A binder for this response regulator transcription factor from Nocardiopsis faces a mixed chemical problem. The site is largely helical, with acidic and basic side chains lying beside leucines, so a partner has to cover greasy surface while accommodating charges of both signs. The binder here was a nanobody, numbered sequentially along its chain. All structures, and every gain, loss or neutral effect described, were computed rather than measured.

Target sequence: MQTHPWSPYAGPPLCPEAVEDLTERELQVLLLVASGYSNREISRRMTVTERTVKAHITRIFEKLGVESRVQAALTFVVSRCPACSALVAHDRAAADTAREA

Starting nanobody: QVQLQESGGGLVQAGGSLRLSCAASGGKISFINKAWFRQAPGKAREFAAGINILGDYTDYEDSVKGRFTISRDNAKNTMYLQMNSLKPEDTAVYYCAATRYLSSAPLSTEGIYEYWGKGTQVTVSS

Predicted structure:
Amino acid sequence: MQTHPWSPYAGPPLCPEAVEDLTERELQVLLLVASGYSNREISRRMTVTERTVKAHITRIFEKLGVESRVQAALTFVVSRCPACSALVAHDRAAADTAREA
Amino acid sequence: QVQLQESGGGLVQAGGSLRLSCAASGGKISFINKAWFRQAPGKAREFAAGINILGDYTDYEDSVKGRFTISRDNAKNTMYLQMNSLKPEDTAVYYCAATRYLSSAPLSTEGIYEYWGKGTQVTVSS
């Protein structure tokens, strides 16, 4: 397994490409999550209930294959900054192999 | 192959209104900033209006402020340009443009947009 020199990211592989599977509503929520807003703040800003925000976040985590807000935020930033992807990526060949049956 | 598709152009008399639409087709791409640019005959393409995905920031070229309104419908992944009080100098090919990437540059910056439509003709007769 090859890593980039001095990459500090030691978490599970992220899949920035998965951001393209989000609806525009989900992308708005993810942008606000990555901006550091709480669910309450997101609900006020989007004029929806906190329950609706939580439902979007659950769906976002499922689509991105992540388990935490930090991982979701990193996935978003990397997907919107091509130069950043090398900092958090693992070998793409290894990721493709993991998806095969 | 993702393509942006403009619609709603045409011929209108001065003082009239048109509404342009821009939709993505041919695949999945999630854009975070979108804009309309226009190119009059013999002139450089210029910024008309821009909007971020949140819809809480819009920008307009000075000559269209108060007459044009940019908006979007996230459910339809469609951007609109409502053009009111049209003038003959608004005659141009109107292009929609969009980008996936974060940028610190203003929405008016042509170089930040990675996807462009083919354009729709708007002609305003006096």

In the starting model, the binder's CDR1 lay against target E20, D21 and R80, with a salt bridge from K28 to D21. CDR2 covered target L27, Q28, L31 and L32 and paired its D56 with R45, while CDR3 met target R80 and P82. Each mutant was made from, and compared with, the best design so far, called the parent.

The CDR3 mutant Y101->T, assessed against the target, showed a predicted loss in affinity. The tyrosine had rested against target R80 and P82, whereas the threonine mutant could not be placed with confidence. An aromatic ring offers a broad face to arginine and proline, which a short, branched side chain probably could not replace. The parent was kept.

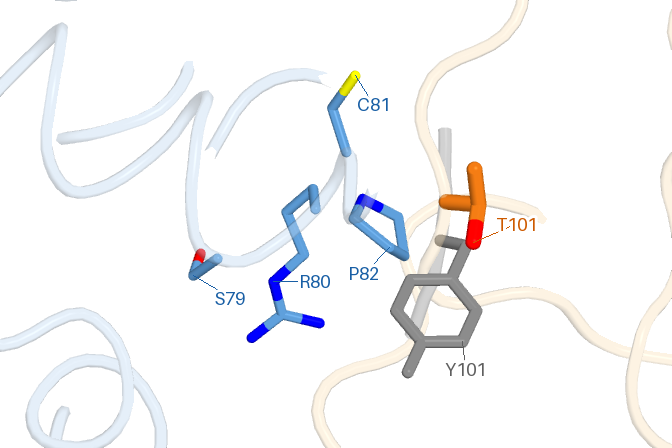
Binder Y101->T near target S79, R80, C81 and P82, with the old side chain gray, the new one orange and target residues blue. Dashes in these pictures mark polar contacts in a single prediction; a bond that most other predictions lack is treated as absent in the text.

The takeaway for R100->G, next door in CDR3, was that predicted binding deteriorated sharply. The binder's arginine had hydrogen-bonded through its backbone to target R80, and the mutant had no reliable binding geometry. Glycine retains those backbone atoms, so the side chain may have mattered for loop shape or for its charge near target E20.

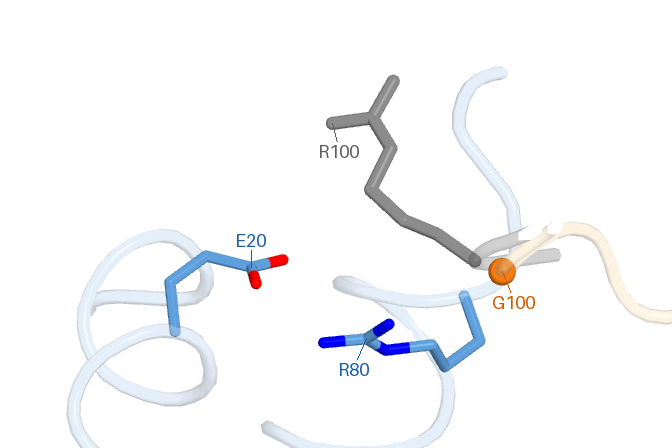
Binder R100->G, laid onto the parent's pose, with target E20 and R80.

Introduced into the same parent, R100->T was a large setback for predicted binding. Again, no dependable complex emerged to show the bond to target R80. Threonine is much less flexible than glycine, so extra loop freedom could hardly explain both results. The loss of arginine's length and charge was a likelier common cause.

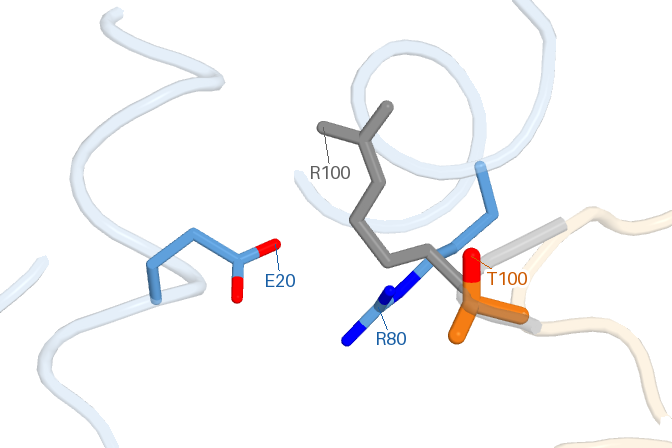
Binder R100->T with target E20 and R80.

When I32->D in CDR1 and Y101->R in CDR3 were introduced together, the modelled complex was far weaker. Both original residues had pressed against target R80, and the mutant's position was uncertain. Aspartate might seem a natural partner for arginine, but it removed nonpolar surface, while the new arginine risked repulsion. Either mutation could have been responsible.

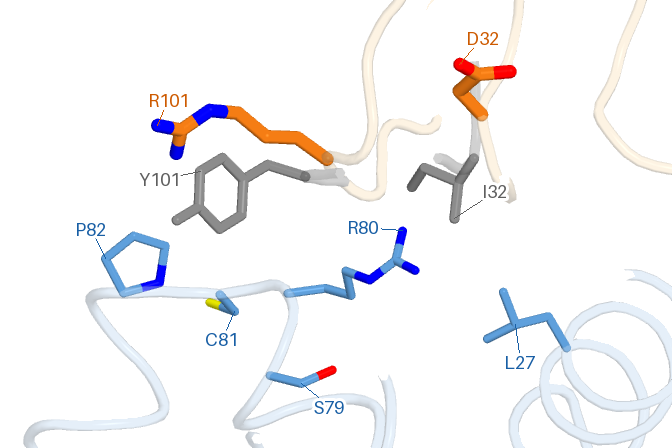
Binder I32->D and Y101->R with target L27, S79, R80, C81 and P82.

Mutant R100->D showed a large loss in computed affinity. A well-defined complex, with its backbone bond to target R80, gave way to an unresolved one. Reversing the charge near target E20 may have hurt, but the neutral replacements had also fared badly, suggesting that arginine itself supplied something useful. R100 stayed.

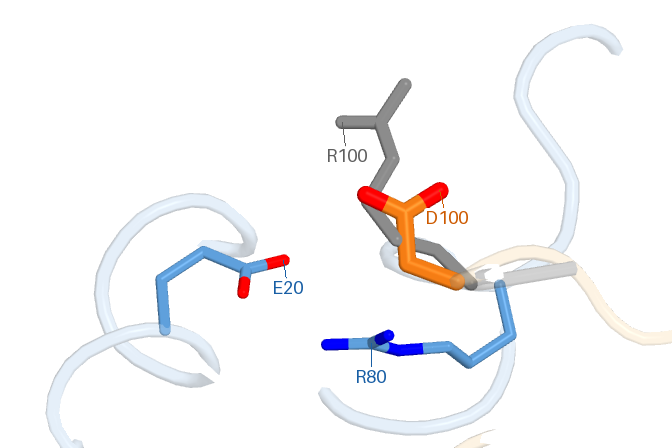
Binder R100->D, laid onto the parent's pose, with target E20 and R80.

For I29->P in CDR1 with L102->Y in CDR3, the upshot was that predicted binding improved. Isoleucine had only grazed target E20, and proline brushed E20 and E24. Tyrosine kept the backbone-to-backbone hydrogen bond with target R80 but lost leucine's packing there.

Nearby, binder S30 gave up its backbone bond to target E20, bonded to the backbone of L22 and settled against E24, to which binder F31 also made a backbone bond. In CDR2, I53 lost a hydrogen bond to target Q28 and L54 lost contact with it. Proline restricts the backbone and may have favored this CDR1 arrangement, though neither mutation was tested alone. Both were carried into the new parent.

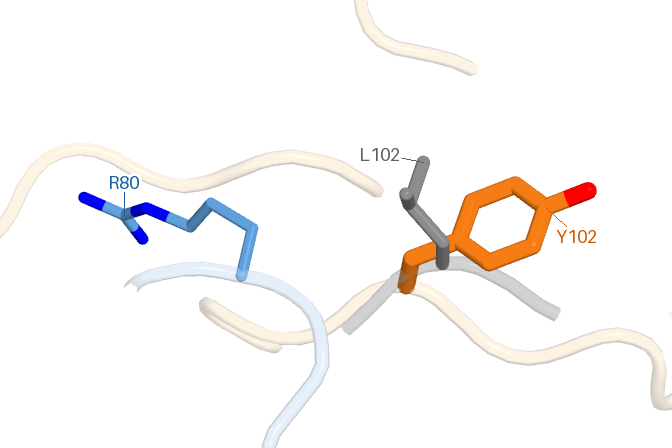
Binder L102->Y with target R80.

In this parent, the CDR1 pair K28->R and S30->Y was a severe setback for predicted binding. Lysine had formed a salt bridge with target D21, while serine had fitted against E24 and L27 and bonded to L22 and R80. The mutant found no convincing placement. Arginine preserved the charge, making crowding by tyrosine the more plausible cause, but the pair could not establish that.

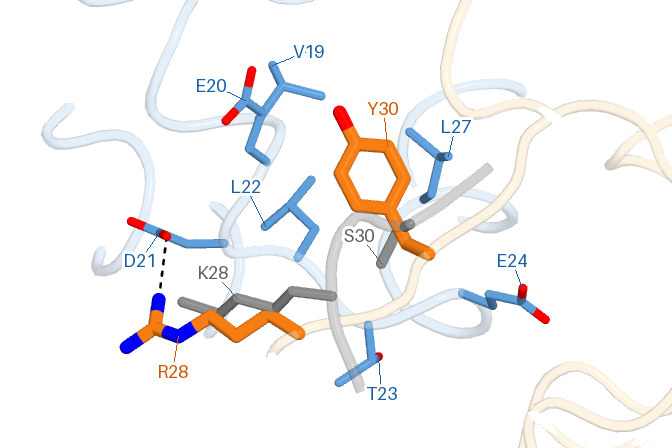
Binder K28->R and S30->Y with target V19, E20, D21, L22, T23, E24 and L27.

With S30->F and the CDR2 mutation I53->H, the complex was expected to be much weaker. Phenylalanine removed the hydroxyl that had reached the backbone of target L22, and histidine put a polar ring where isoleucine had touched target L27 and Q28. Either could have spoiled the fit, and the model was too uncertain to show new contacts.

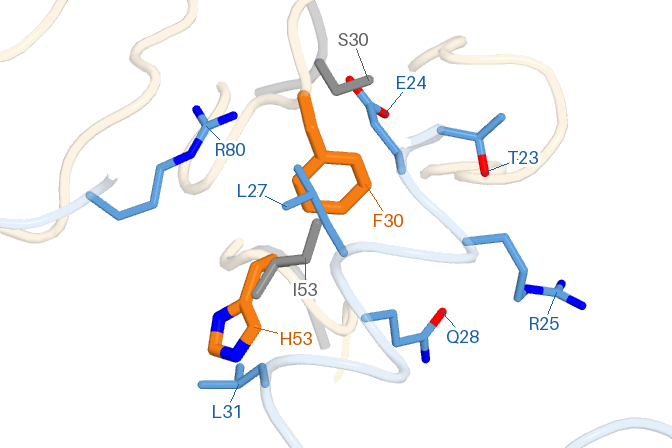
Binder S30->F and I53->H, laid onto the parent's pose, with target T23, E24, R25, L27, Q28, L31 and R80.

Mutant N33->D, in CDR1, brought a predicted gain in affinity. Asparagine had no lasting contact with the target, whereas aspartate formed a salt bridge with target R92. In CDR3, R100 also gained packing against target R80, and Y102 against C81. Adding charge with almost no change in size may have suited the nearby arginine, although the benefit could also have come from the CDR3 contacts. This mutant became the parent.

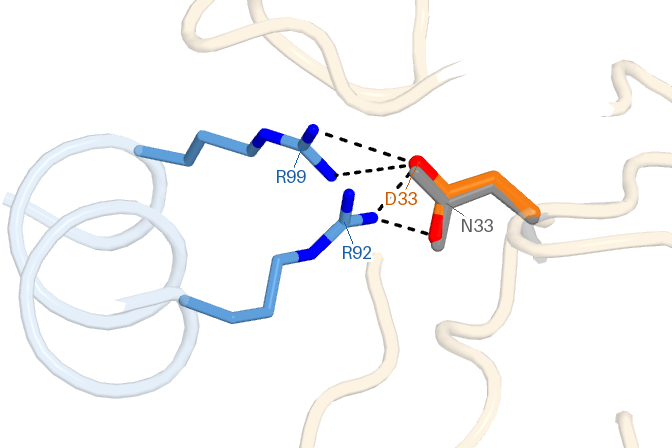
Binder N33->D, with the old binder laid onto the new pose, near target R92 and R99.

The verdict on S30->F combined with Y101->Q was that computed binding deteriorated greatly. Serine had been bonding to the backbone at target L22 and E24, and tyrosine had covered R80 and P82. No trustworthy arrangement replaced these contacts. Adding a ring at a snug polar spot and removing one from a packing surface could each have been costly.

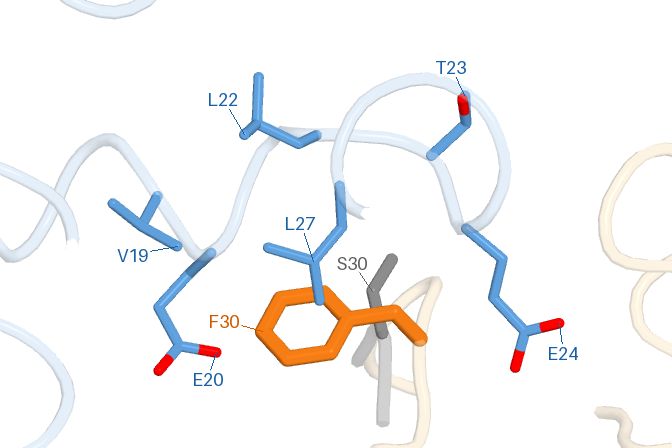
Binder S30->F with target V19, E20, L22, T23, E24 and L27.

Introduced alone, S30->E was a major setback for predicted binding. The mutant could not be positioned reliably, leaving serine's bonds to the target backbone unaccounted for. Glutamate is longer, cannot donate a side-chain hydrogen bond when charged, and would have approached target E20, D21 and E24. Here the loss could be assigned to position 30 itself.

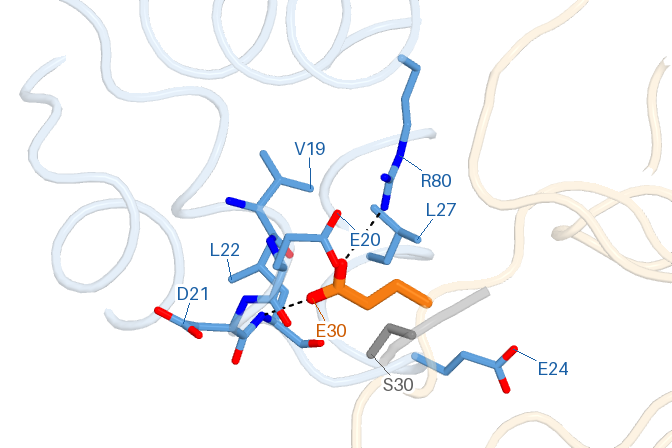
Binder S30->E with target V19, E20, D21, L22, E24, L27 and R80.

When Y57->F was introduced in CDR2, the modelled complex was about as tight as before. Tyrosine had leaned on target D96 and R99, but phenylalanine made no persistent contact, and the bridge from binder D33 to target R92 disappeared too. These contacts apparently contributed little. The parent was retained.

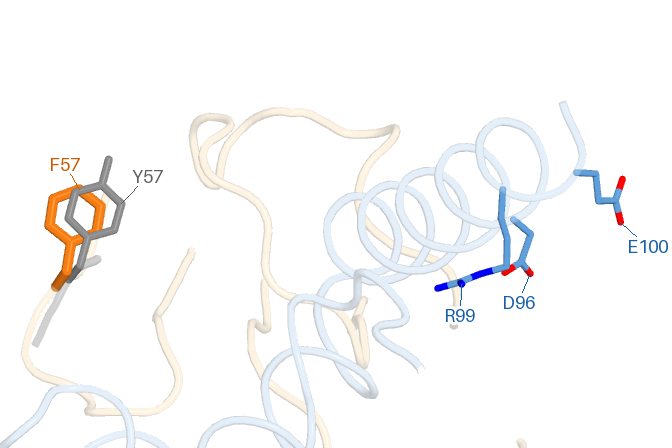
Binder Y57->F with target D96, R99 and E100.

Mutant N52->S, also in CDR2, showed essentially no change in predicted affinity and was not adopted. Asparagine had only skimmed target R92 and D96, and the shorter serine made no regular contact, so there was probably little to lose. The bridge from binder D33 again vanished without evident cost.

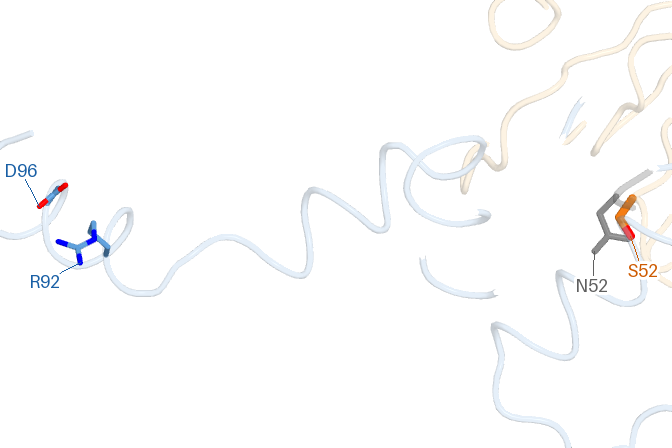
Binder N52->S with target R92 and D96.

The takeaway for A105->L with P106->I in CDR3 was that predicted binding deteriorated. Neither position touched the target consistently, before or after. Binder D33 lost its bridge, but that had also happened in neutral mutants, so the contacts did not explain the result. Added bulk or the removal of proline may have altered the loop.

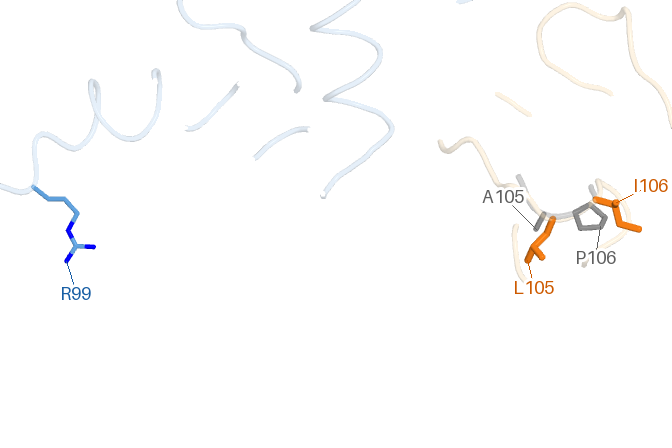
Binder A105->L and P106->I near target R99.

Introduced together, S30->K and Y57->Q were a large setback for computed binding. Serine's bonds to the target backbone and tyrosine's packing on target D96 and R99 gave way to a poorly defined complex. Lysine's charge might have suited the acidic neighborhood, yet every mutant with a larger residue at position 30 had suffered. That suggested a lack of room, although a contribution from glutamine could not be excluded.

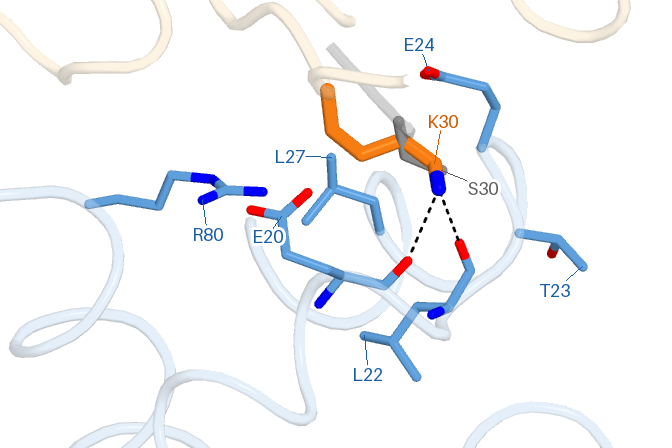
Binder S30->K with target E20, L22, T23, E24, L27 and R80.

When Y57->R was introduced, the predicted complex was tighter. Arginine gave up tyrosine's packing on target D96 and R99 without forming any stable contact, and the bridge from binder D33 to target R92 was lost. Direct contacts therefore did not explain the gain. Longer-range attraction to target D96 and E100 was one possibility, consistent with uncharged phenylalanine having brought no benefit. R57 joined the parent.

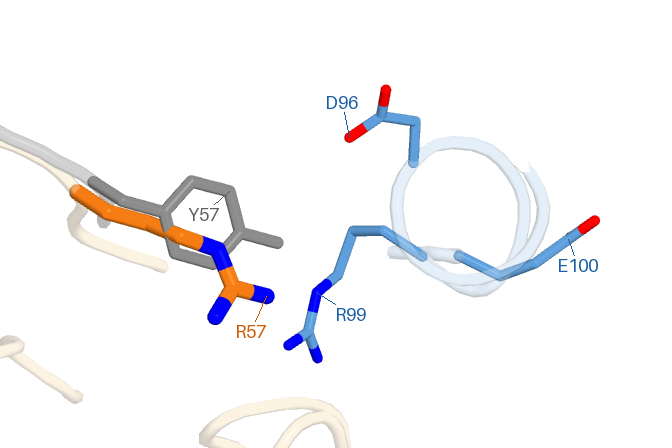
Binder Y57->R with target D96, R99 and E100.

Mutant I32->V, in CDR1, left computed affinity about unchanged. In this parent, isoleucine sat against target L27 and F76, while valine only lightly touched L27 and R80. The position seemed to tolerate losing one carbon when the side chain stayed branched and nonpolar. I32 was kept.

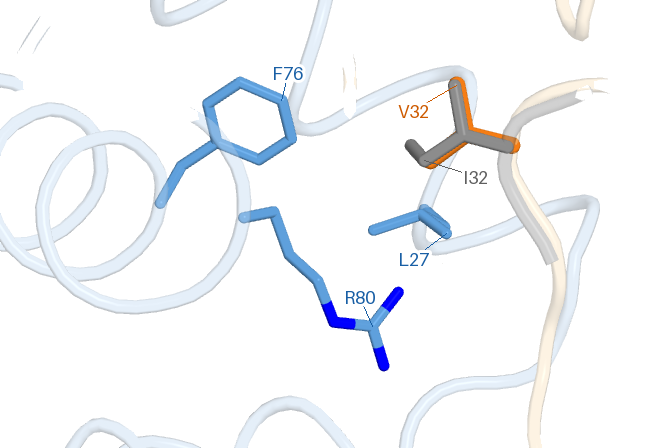
Binder I32->V with target L27, F76 and R80.

For F31->H in CDR1 with S104->D in CDR3, the upshot was that predicted binding deteriorated steeply. Phenylalanine had bonded through its backbone to target E24, serine had no consistent target contact, and the mutant's placement was unresolved. Histidine could in principle make the same bond, so altered loop packing or the added negative charge may have been responsible. Neither mutation was retained.

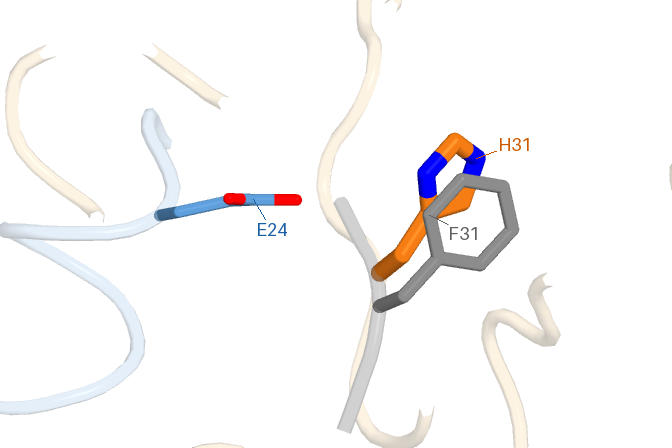
Binder F31->H with target E24.

The best design overall carried I29->P, N33->D, Y57->R and L102->Y. It was predicted to bind far better than the starting nanobody, with moderate confidence in its modelled interface.

Final nanobody: QVQLQESGGGLVQAGGSLRLSCAASGGKPSFIDKAWFRQAPGKAREFAAGINILGDRTDYEDSVKGRFTISRDNAKNTMYLQMNSLKPEDTAVYYCAATRYYSSAPLSTEGIYEYWGKGTQVTVSS

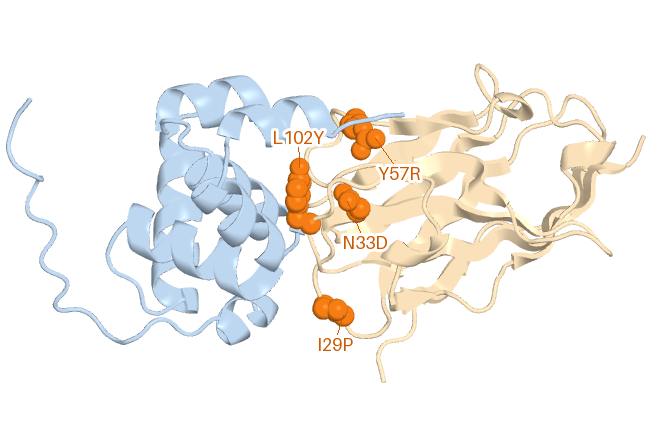
The whole final complex, with the target pale blue, the binder pale orange and side chains that differ from the start shown as orange spheres.

For this target, the predictions favored a binder that met the acidic patch with positive charges and close hydrogen bonds. In the final model, binder K28 paired with target D21, R100 with E20, and both K34 and framework R72 with E24. The small, polar S30 reached the backbone of target L22, while F31 and framework N74 and N77 added bonds around target E24 and R25. Nonpolar I32, I53 and L54 covered target L27, L31, L32 and F76, flanked by binder D56 paired with target R45.

Around target R80, C81 and P82, the predictions favored arginine at binder position 100, an aromatic ring at 101 and a backbone hydrogen bond from 102. They also favored P29 and Y102 as a pair, along with D33 and R57, although neither of those charged residues held a steady target contact in the final model. The changes to avoid, by these estimates, were enlarging S30, replacing R100, removing the ring of Y101 and, less certainly, putting bulky residues at 105 and 106 together.